Substitutions in a helical minibinder against MarR

The target was MarR, a DNA-binding transcriptional repressor from Variovorax paradoxus.

Target sequence: MEHDEVGNALGISGAEVRVLMALRRAGAPFRMRPTDLVESLVAPSSSMARQLDHLASRGFIKRVASSADGRVSQVALTRAGVAAADRALQHTQAASPVSAALAELSPAELGLLEELLGKLLRTLAKSSSTD

The site was mostly helical. It took in the target's N-terminus, Met21 and Arg25, a patch around Val42, the stretch from Leu89 to Ala103, and a leucine-rich C-terminal helix bearing Glu114 and Arg122. The binder had 80 residues in four helices.

Starting binder sequence: PTLMQRLAEPVLRYVDHPEPGGLEKMLREMVEVLRADGLPEEAEAFKEEFLIIAEQSERRATVFAMLVTLREAYKHALAQ

Predicted complex (target, then binder):
Amino acid sequence: MEHDEVGNALGISGAEVRVLMALRRAGAPFRMRPTDLVESLVAPSSSMARQLDHLASRGFIKRVASSADGRVSQVALTRAGVAAADRALQHTQAASPVSAALAELSPAELGLLEELLGKLLRTLAKSSSTD
Amino acid sequence: PTLMQRLAEPVLRYVDHPEPGGLEKMLREMVEVLRADGLPEEAEAFKEEFLIIAEQSERRATVFAMLVTLREAYKHALAQ
Repeated sequence: MEHDEVGNALGISGAEVRVLMALRRAGAPFRMRPTDLVESLVAPSSSMARQLDHLASRGFIKRVASSADGRVSQVALTRAGVAAADRALQHTQAASPVSAALAELSPAELGLLEELLGKLLRTLAKSSSTD
Repeated sequence: PTLMQRLAEPVLRYVDHPEPGGLEKMLREMVEVLRADGLPEEAEAFKEEFLIIAEQSERRATVFAMLVTLREAYKHALAQ
């Protein structure tokens, strides 16, 4: 998978690349709670702590305290983490044929396609009468 | 119900009632359906590609999920 390829270049797993990209996508100051990362990435909660520890050991993230409470930890990209996430983003966007193909559709074409696919799926979902 | 029908339910629910956080809920439910059907590698591949597409456009990611769901219908038809 594309995340695994760029991960190898960065010395991290594909799953860890996705964590960096999720933090980048959150916008400055590029921080999230680990529980929010689990939810947004549909990731196993049991592996998240290990992944964050590894990313921190590589210098890509740091732990920060919540400003309001001080009891809820968040993680944030470092400067190196931002650079790694940007490198990963360029790689995955350039390498995804499906994403590139969908990007060729105008907003009107994409809207029509969504509408027509919705019609097909609703019709097929109704056809469950066979026992 | 068929795999296609189980995948279609979260997709159509989101399309009919888009809400903040609804896209992630749709993705989670579809991944869980694939895993429960004994397709954990397909679930992971779907999740990865969905997230790549969603980085640029939530609507394109929704369309991708609809295409994946429709694929299951014709796979079923071809297997008969």

All structures and outcomes here were computed, and none was tested by experiment. A script chose the substitutions, and each variant was built on and compared with the best design so far, called the parent.

1. E55D shortened an acidic side chain in binder helix 3. Glu55 had lain against target Met21, Arg25 and Leu89, forming a salt bridge with the arginine. The modelled interface improved, and the variant became the parent. Asp55 kept the salt bridge and the Met21 contact but left Leu89. The shorter chain may have held the same charge in place with less flexibility to give up.

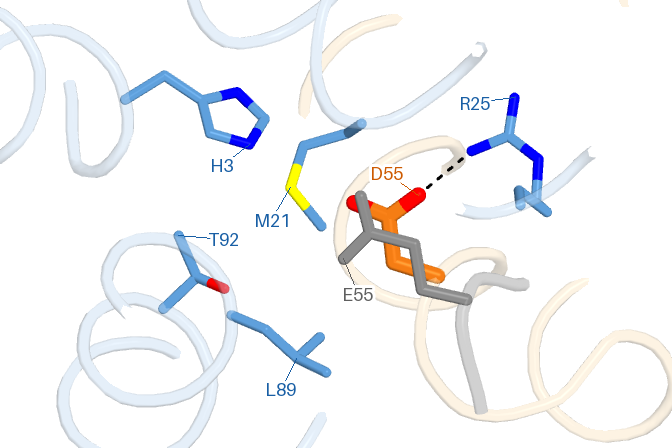
E55D near target His3, Met21, Arg25 and Leu89, with the old side chain gray, the new one orange and target residues blue. Throughout, dashed lines are the polar contacts of just the one model drawn; the text goes by what most predictions agree on, which may be fewer bonds.

2. M4Y/V63I changed binder Met4, in helix 1 beside target Leu124, and Val63, in helix 4 against target Leu110, Leu113 and Glu114. The pair came out ahead in the prediction and was carried forward. Tyr4 stayed on Leu124, while Ile63 also reached target Leu102. Elsewhere, binder Leu51 met target Leu41, and binder Arg60 hydrogen-bonded to the backbone of target Ser99. Fuller hydrophobic packing plausibly helped, though neither substitution could be credited alone.

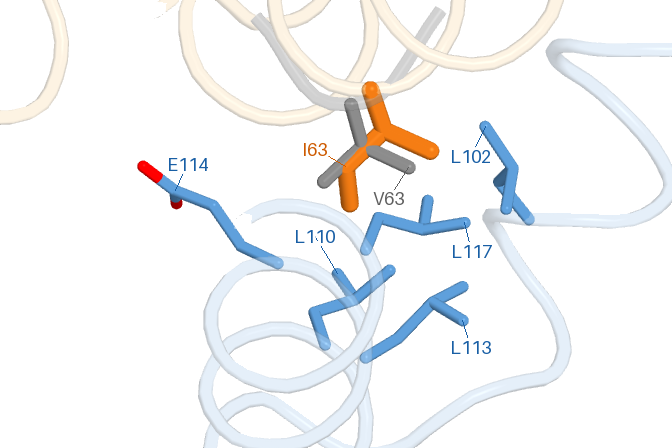
V63I among target Leu102, Leu110, Leu113, Glu114 and Leu117.

3. K47Y replaced a helix 3 lysine that touched target Val42 and hydrogen-bonded to its backbone. The modelled interface deteriorated. Tyr47 lay against target Arg18 and Leu41 and bonded to the Leu41 backbone instead. Binder Leu51 lost Leu41, and binder Arg60 lost its bonds to target Ser99, suggesting that the ring made its contacts at the expense of existing ones.

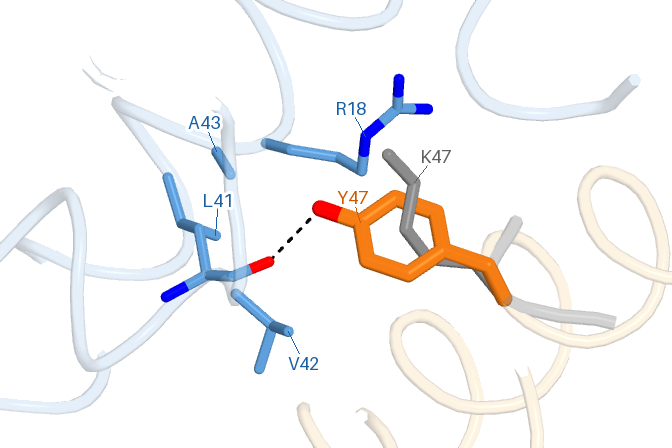
K47Y beside target Arg18, Leu41, Val42 and Ala43.

4. Q56M removed a helix 3 amide that hydrogen-bonded to the backbone of target Leu89 and rested against Leu89 and Gln93. This variant came out behind in the prediction. Met56 touched target Gln93, Ser99 and Ala103, while binder Arg60 lost its hold on the latter two. Methionine could not replace the amide's hydrogen bond and may have intruded on the arginine's space.

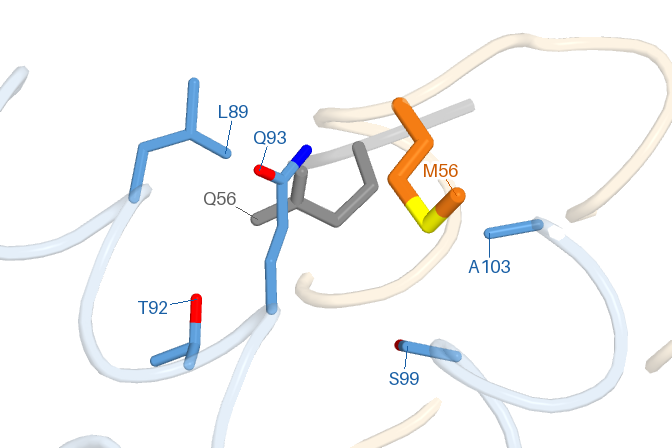
Q56M with target Leu89, Gln93, Ser99 and Ala103.

5. Q56I put a branched hydrophobic residue in place of the same glutamine, the partner of target Leu89 and Gln93. The modelled interface deteriorated sharply. Ile56 retained only Gln93, and binder Arg60 again lost its bonds to target Ser99. Together with the methionine result, this suggested that the position needed a polar tip able to reach the target backbone.

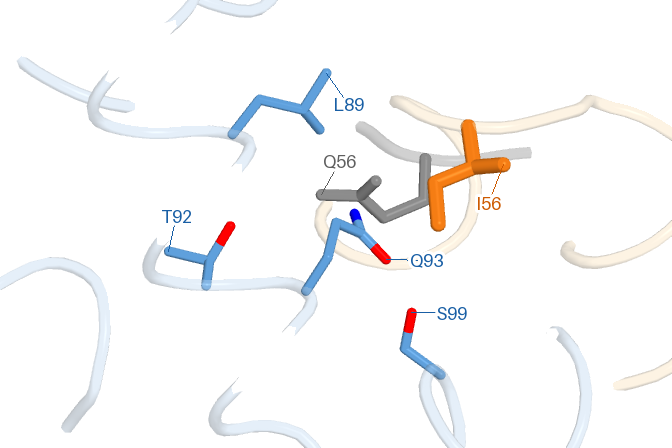
Q56I facing target Leu89, Thr92, Gln93 and Ser99.

6. Y4W/I52L altered binder Tyr4, which touched target Leu124, and Ile52, which sat in helix 3 against target Glu2 and His3. The modelled interface improved, making this the new parent. Trp4 spread across target Leu124, Ala125 and Ser128, and Leu52 added target Thr92 and Ala95 to its neighbours. Both covered more surface, a likely source of the gain, although this variant could not separate their effects.

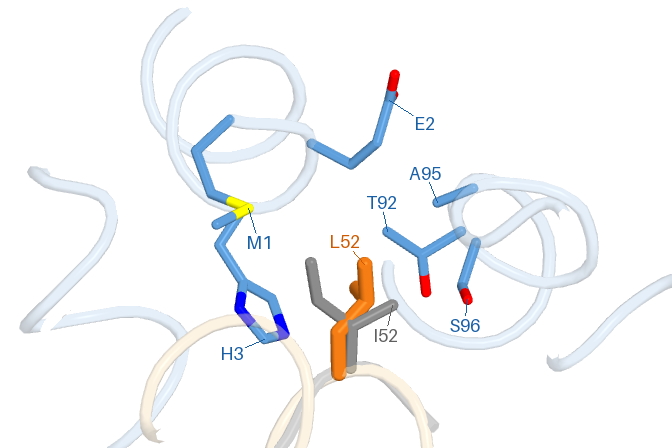
I52L among target Glu2, His3, Thr92 and Ala95.

7. L51Y/L52Y exchanged adjacent binder leucines for aromatic residues. Leu51 had contacted target Leu41, and Leu52 target Glu2, His3, Thr92 and Ala95. The prediction put the variant far behind. Tyr51 hydrogen-bonded to the target backbone at Ser40 and Leu41, and Tyr52 did so at Glu2 and His3. However, the Ala95 contact disappeared, as did a bond that binder Gln56 made to Thr92 in the parent. One or both rings were perhaps too bulky for the new bonds to compensate.

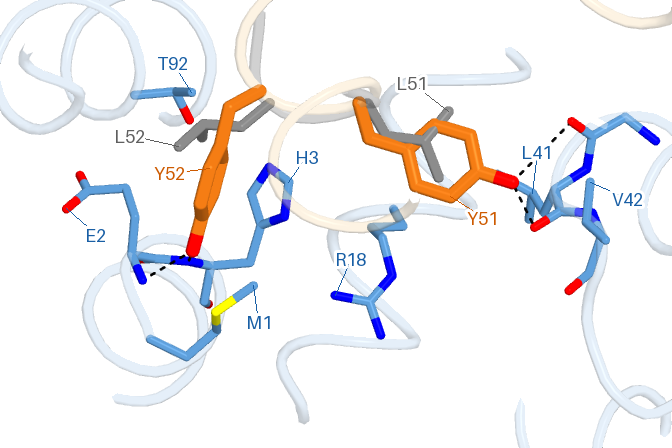
L51Y/L52Y with target Glu2, His3, Ser40, Leu41 and Thr92.

8. D55E/R60T restored the original glutamate and shortened a helix 4 residue. In this parent, Asp55 hydrogen-bonded to target His3 besides engaging Met21 and Arg25. Arg60 bonded to the side chain and backbone of target Ser99 and lay along Leu102, Ala103 and Leu110. A large deterioration of the modelled interface followed. Glu55 kept the salt bridge but lost His3, and Thr60 reached only Leu102 and Leu110. Glutamate had already trailed aspartate, and losing the Ser99 bonds probably added to the cost.

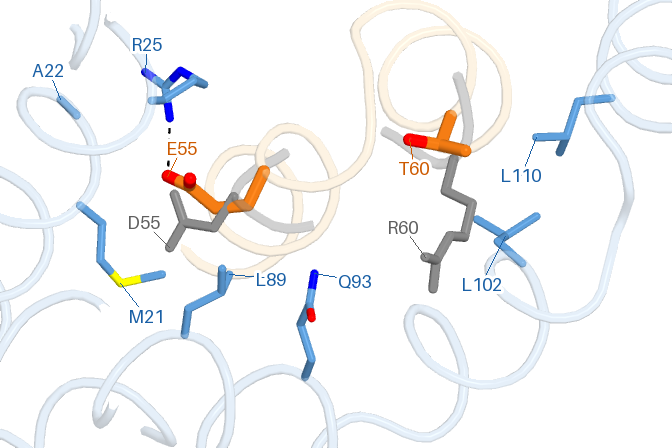
D55E/R60T near target Met21, Arg25, Leu89, Leu102 and Leu110.

9. L51V trimmed the binder leucine that rested on target Leu41. The variant came out well behind in the prediction. Val51 only grazed target His3, Arg18 and Arg25, and binder Val31 and Lys47 no longer lay against target Val42. Valine seemed too short to reach Leu41, and the neighbouring patch may have loosened as a result.

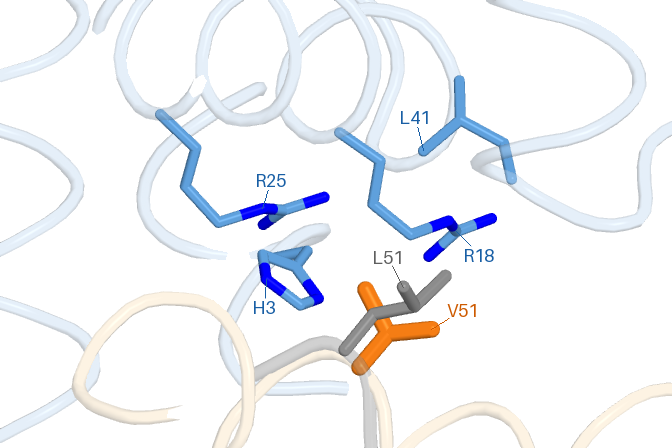
L51V with target His3, Arg18, Arg25 and Leu41.

10. D55T/R60Q neutralised binder Asp55, the partner of target His3, Met21 and Arg25, and binder Arg60, which spanned target Ser99, Leu102, Ala103 and Leu110. The modelled interface deteriorated markedly. Thr55 offered Arg25 a hydrogen bond in place of the salt bridge, Gln60 touched only Leu102 and Leu110, and binder Leu52 lost most of its neighbours. The missing charge pair and the missing Ser99 bonds were both plausible causes.

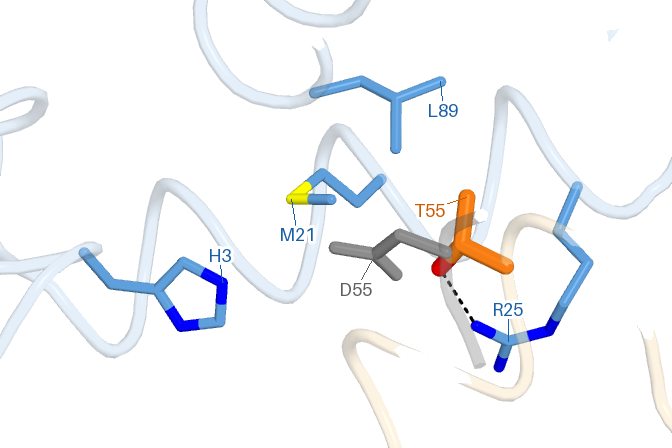
D55T beside target His3, Met21, Arg25 and Leu89.

11. L52I returned isoleucine to the place where leucine touched target Glu2, His3, Thr92 and Ala95, leaving binder Trp4 intact. In the prediction it came out behind. Ile52 kept only His3 and Thr92, and binder Asp55 and Gln56 lost their hydrogen bonds to target His3, Leu89 and Thr92. This reversal showed that Leu52 contributed in its own right, probably because branching farther from the backbone suited the space.

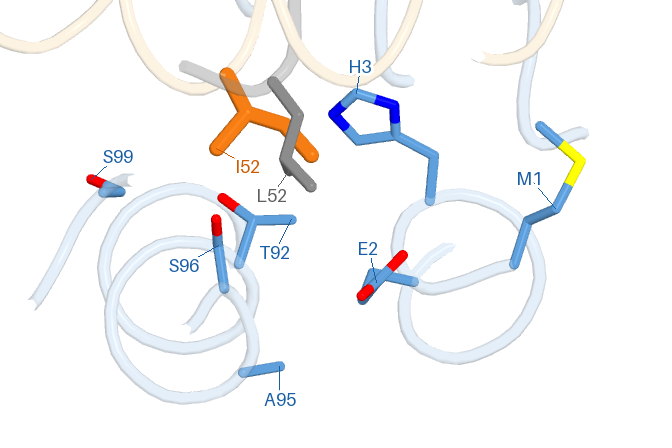
L52I among target Glu2, His3, Thr92 and Ala95.

12. L52K placed a positive charge at the same binder position, where leucine bridged target Glu2 and His3 to Thr92 and Ala95. The modelled interface deteriorated severely. Lys52 formed a salt bridge with Glu2 and kept His3 and Thr92, but lost Ala95. A charge pair with a probably mobile terminus appeared to be a poor exchange for leucine's compact fit.

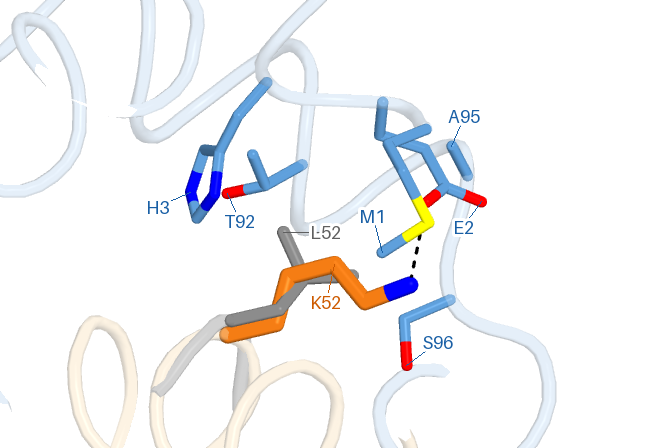
L52K near target Glu2, His3, Thr92 and Ala95.

13. M66R replaced a helix 4 methionine lying against target Glu114, Leu117 and Leu121. The variant fell far behind in the prediction. The binder could not be placed reliably on the target, so no new contacts could be read. Burying a charge against the leucines was a likely problem, even with a glutamate nearby.

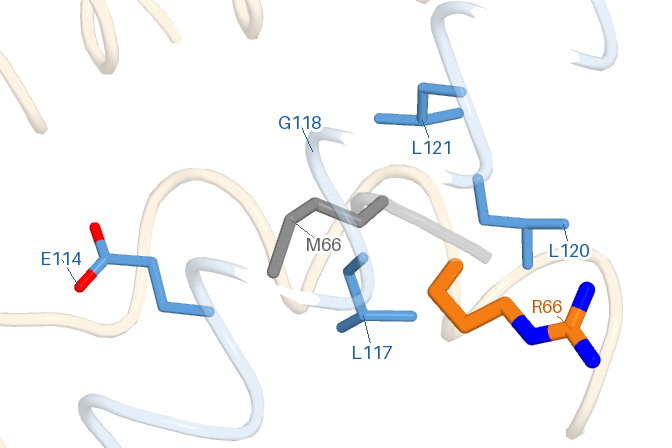
M66R with target Glu114, Leu117, Gly118 and Leu121.

14. E49T/L52N changed binder Glu49, which hydrogen-bonded to target Ser96, along with Leu52, the neighbour of target Glu2, His3, Thr92 and Ala95. Here the modelled interface deteriorated greatly, and the position of the binder became uncertain. Threonine may have been too short for Ser96, or asparagine too polar for the leucine's site, but the two could not be told apart.

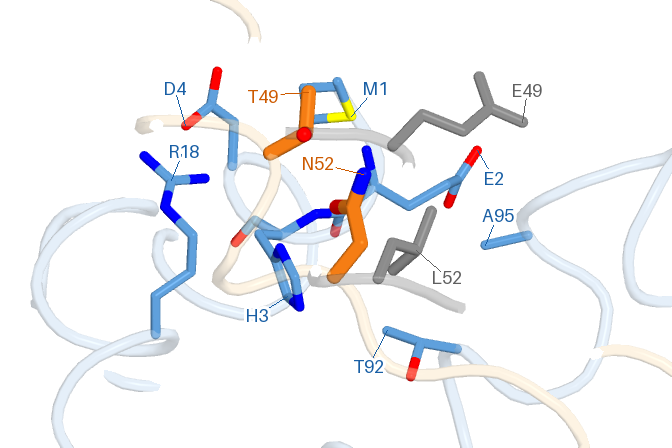
E49T/L52N overlaid on the parent's pose, near target Glu2, His3, Thr92 and Ala95.

15. E49D shortened the helix 3 glutamate bonded to target Ser96 while preserving its charge. It came out behind the parent in the prediction. Asp49 made no consistent contact with the target, and binder Gln56 lost its bond to target Thr92. Reach therefore seemed to matter here, whereas position 55 had preferred the shorter acid.

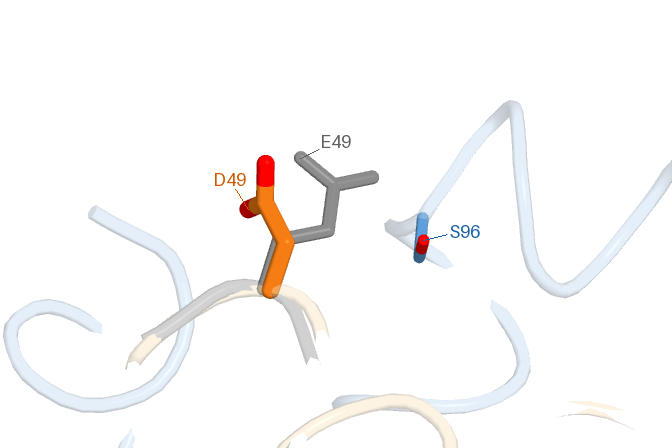
E49D and target Ser96.

16. T62L enlarged a helix 4 threonine that only brushed target Glu114. The modelled interface deteriorated. Leu62 made fuller contact with Glu114, but binder Leu52 lost target Ala95 and binder Gln56 lost its bond to target Thr92. A hydrophobic group probably gained little beside a carboxylate and may have nudged the binder out of position.

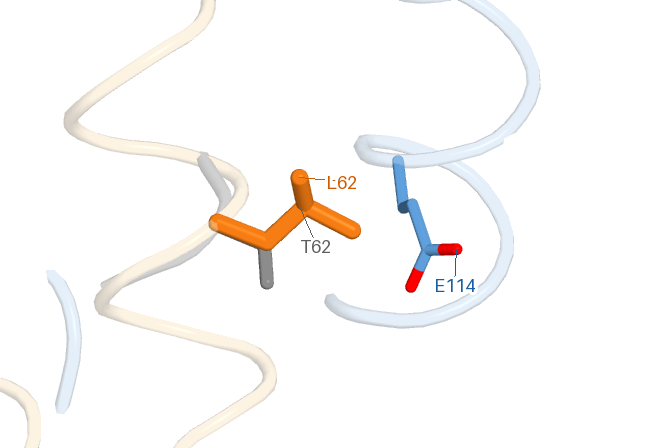
T62L and target Glu114.

17. E24A cut back a helix 2 glutamate that rested against target Ser40. The prediction placed this variant far behind, with no dependable arrangement of the complex. The modest contact that was removed did not explain so large an effect.

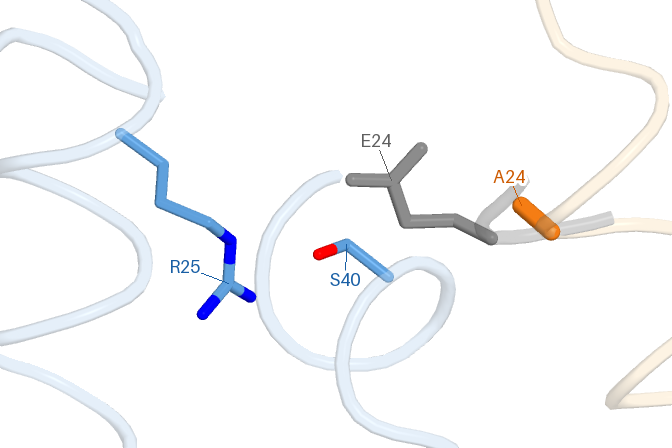
E24A overlaid on the parent's pose, with target Arg25 and Ser40.

18. D55N removed the charge but kept the shape of the binder aspartate that engaged target His3, Met21 and Arg25. The modelled interface deteriorated. Asn55 retained only Met21, losing the His3 hydrogen bond and the Arg25 salt bridge. Given that glutamate had also trailed aspartate, the position appeared to need both a negative charge and a short side chain.

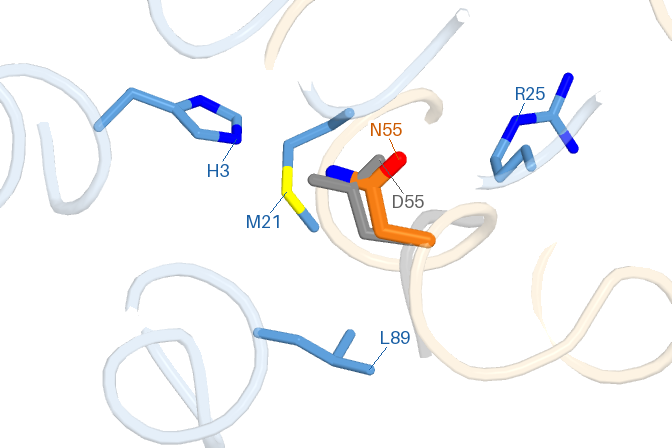
D55N beside target His3, Met21, Arg25 and Leu89.

19. L51K/Q56A changed binder Leu51, which lay on target Leu41, and Gln56, which touched target Gln93 and hydrogen-bonded to Thr92 and the Leu89 backbone. The pair came out far behind in the prediction. Lys51 left Leu41 and sat near the like charge of target Arg18, while Ala56 scarcely reached the target. Repulsion, lost packing and lost hydrogen bonds could each have contributed.

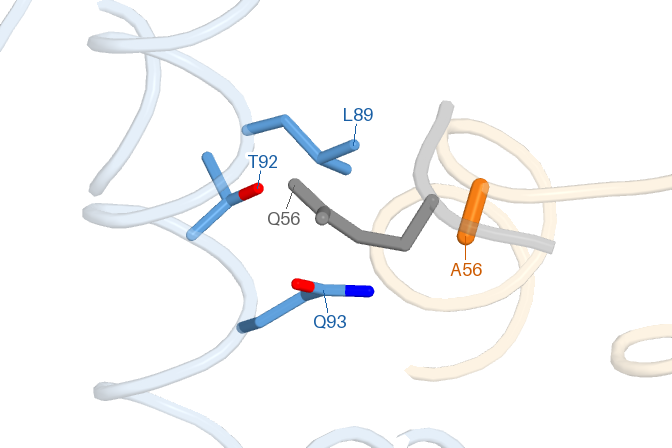
Q56A facing target Leu89, Thr92 and Gln93.

The best design was variant 6, carrying M4W/I52L/E55D/V63I relative to the start. It came out far ahead of the starting binder in the prediction, and its interface was modelled with confidence.

Final binder sequence: PTLWQRLAEPVLRYVDHPEPGGLEKMLREMVEVLRADGLPEEAEAFKEEFLLIADQSERRATIFAMLVTLREAYKHALAQ

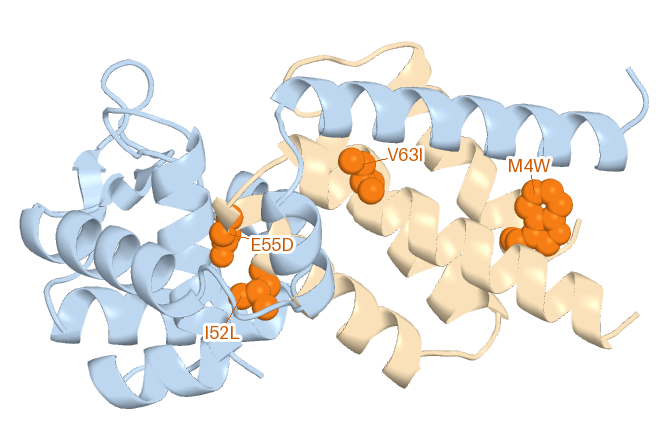
The final complex, with the target pale blue, the binder pale orange and the side chains that differ from the start as orange spheres.

Against this target, the predictions favored closely fitted hydrophobic residues interleaved with polar residues of the right length. In binder helix 3, that meant leucine at 51 for target Leu41 and at 52 between the target's N-terminus and Ala95. It also meant a short acid at 55 for target Arg25 and His3, a longer acid at 49 for target Ser96, glutamine at 56 for target Leu89 and Thr92, and lysine at 47 for target Val42. Binder Glu24 was worth keeping, for reasons that remained unclear.

In binder helix 4, the favored design had Met66 and Ile63 against the target's C-terminal leucines and Arg60 reaching target Ser99, while Trp4 in helix 1 covered target Leu124. Positions 4, 60 and 63 were changed only in pairs, so their individual worth was less certain. The salt bridges from binder Asp16 and Arg59 to target Arg122 and Glu114 were present in both the starting and final designs but went untested.

The predictions argued against a positive charge at binder position 52 or 66, a hydrophobic residue at 56, leucine at 62, and shortening 49 or 51. Variants with tyrosine at 47, or at 51 and 52 together, also fared worse despite forming new hydrogen bonds. A new contact was no assurance of a better modelled interface, especially when established contacts were lost along the way.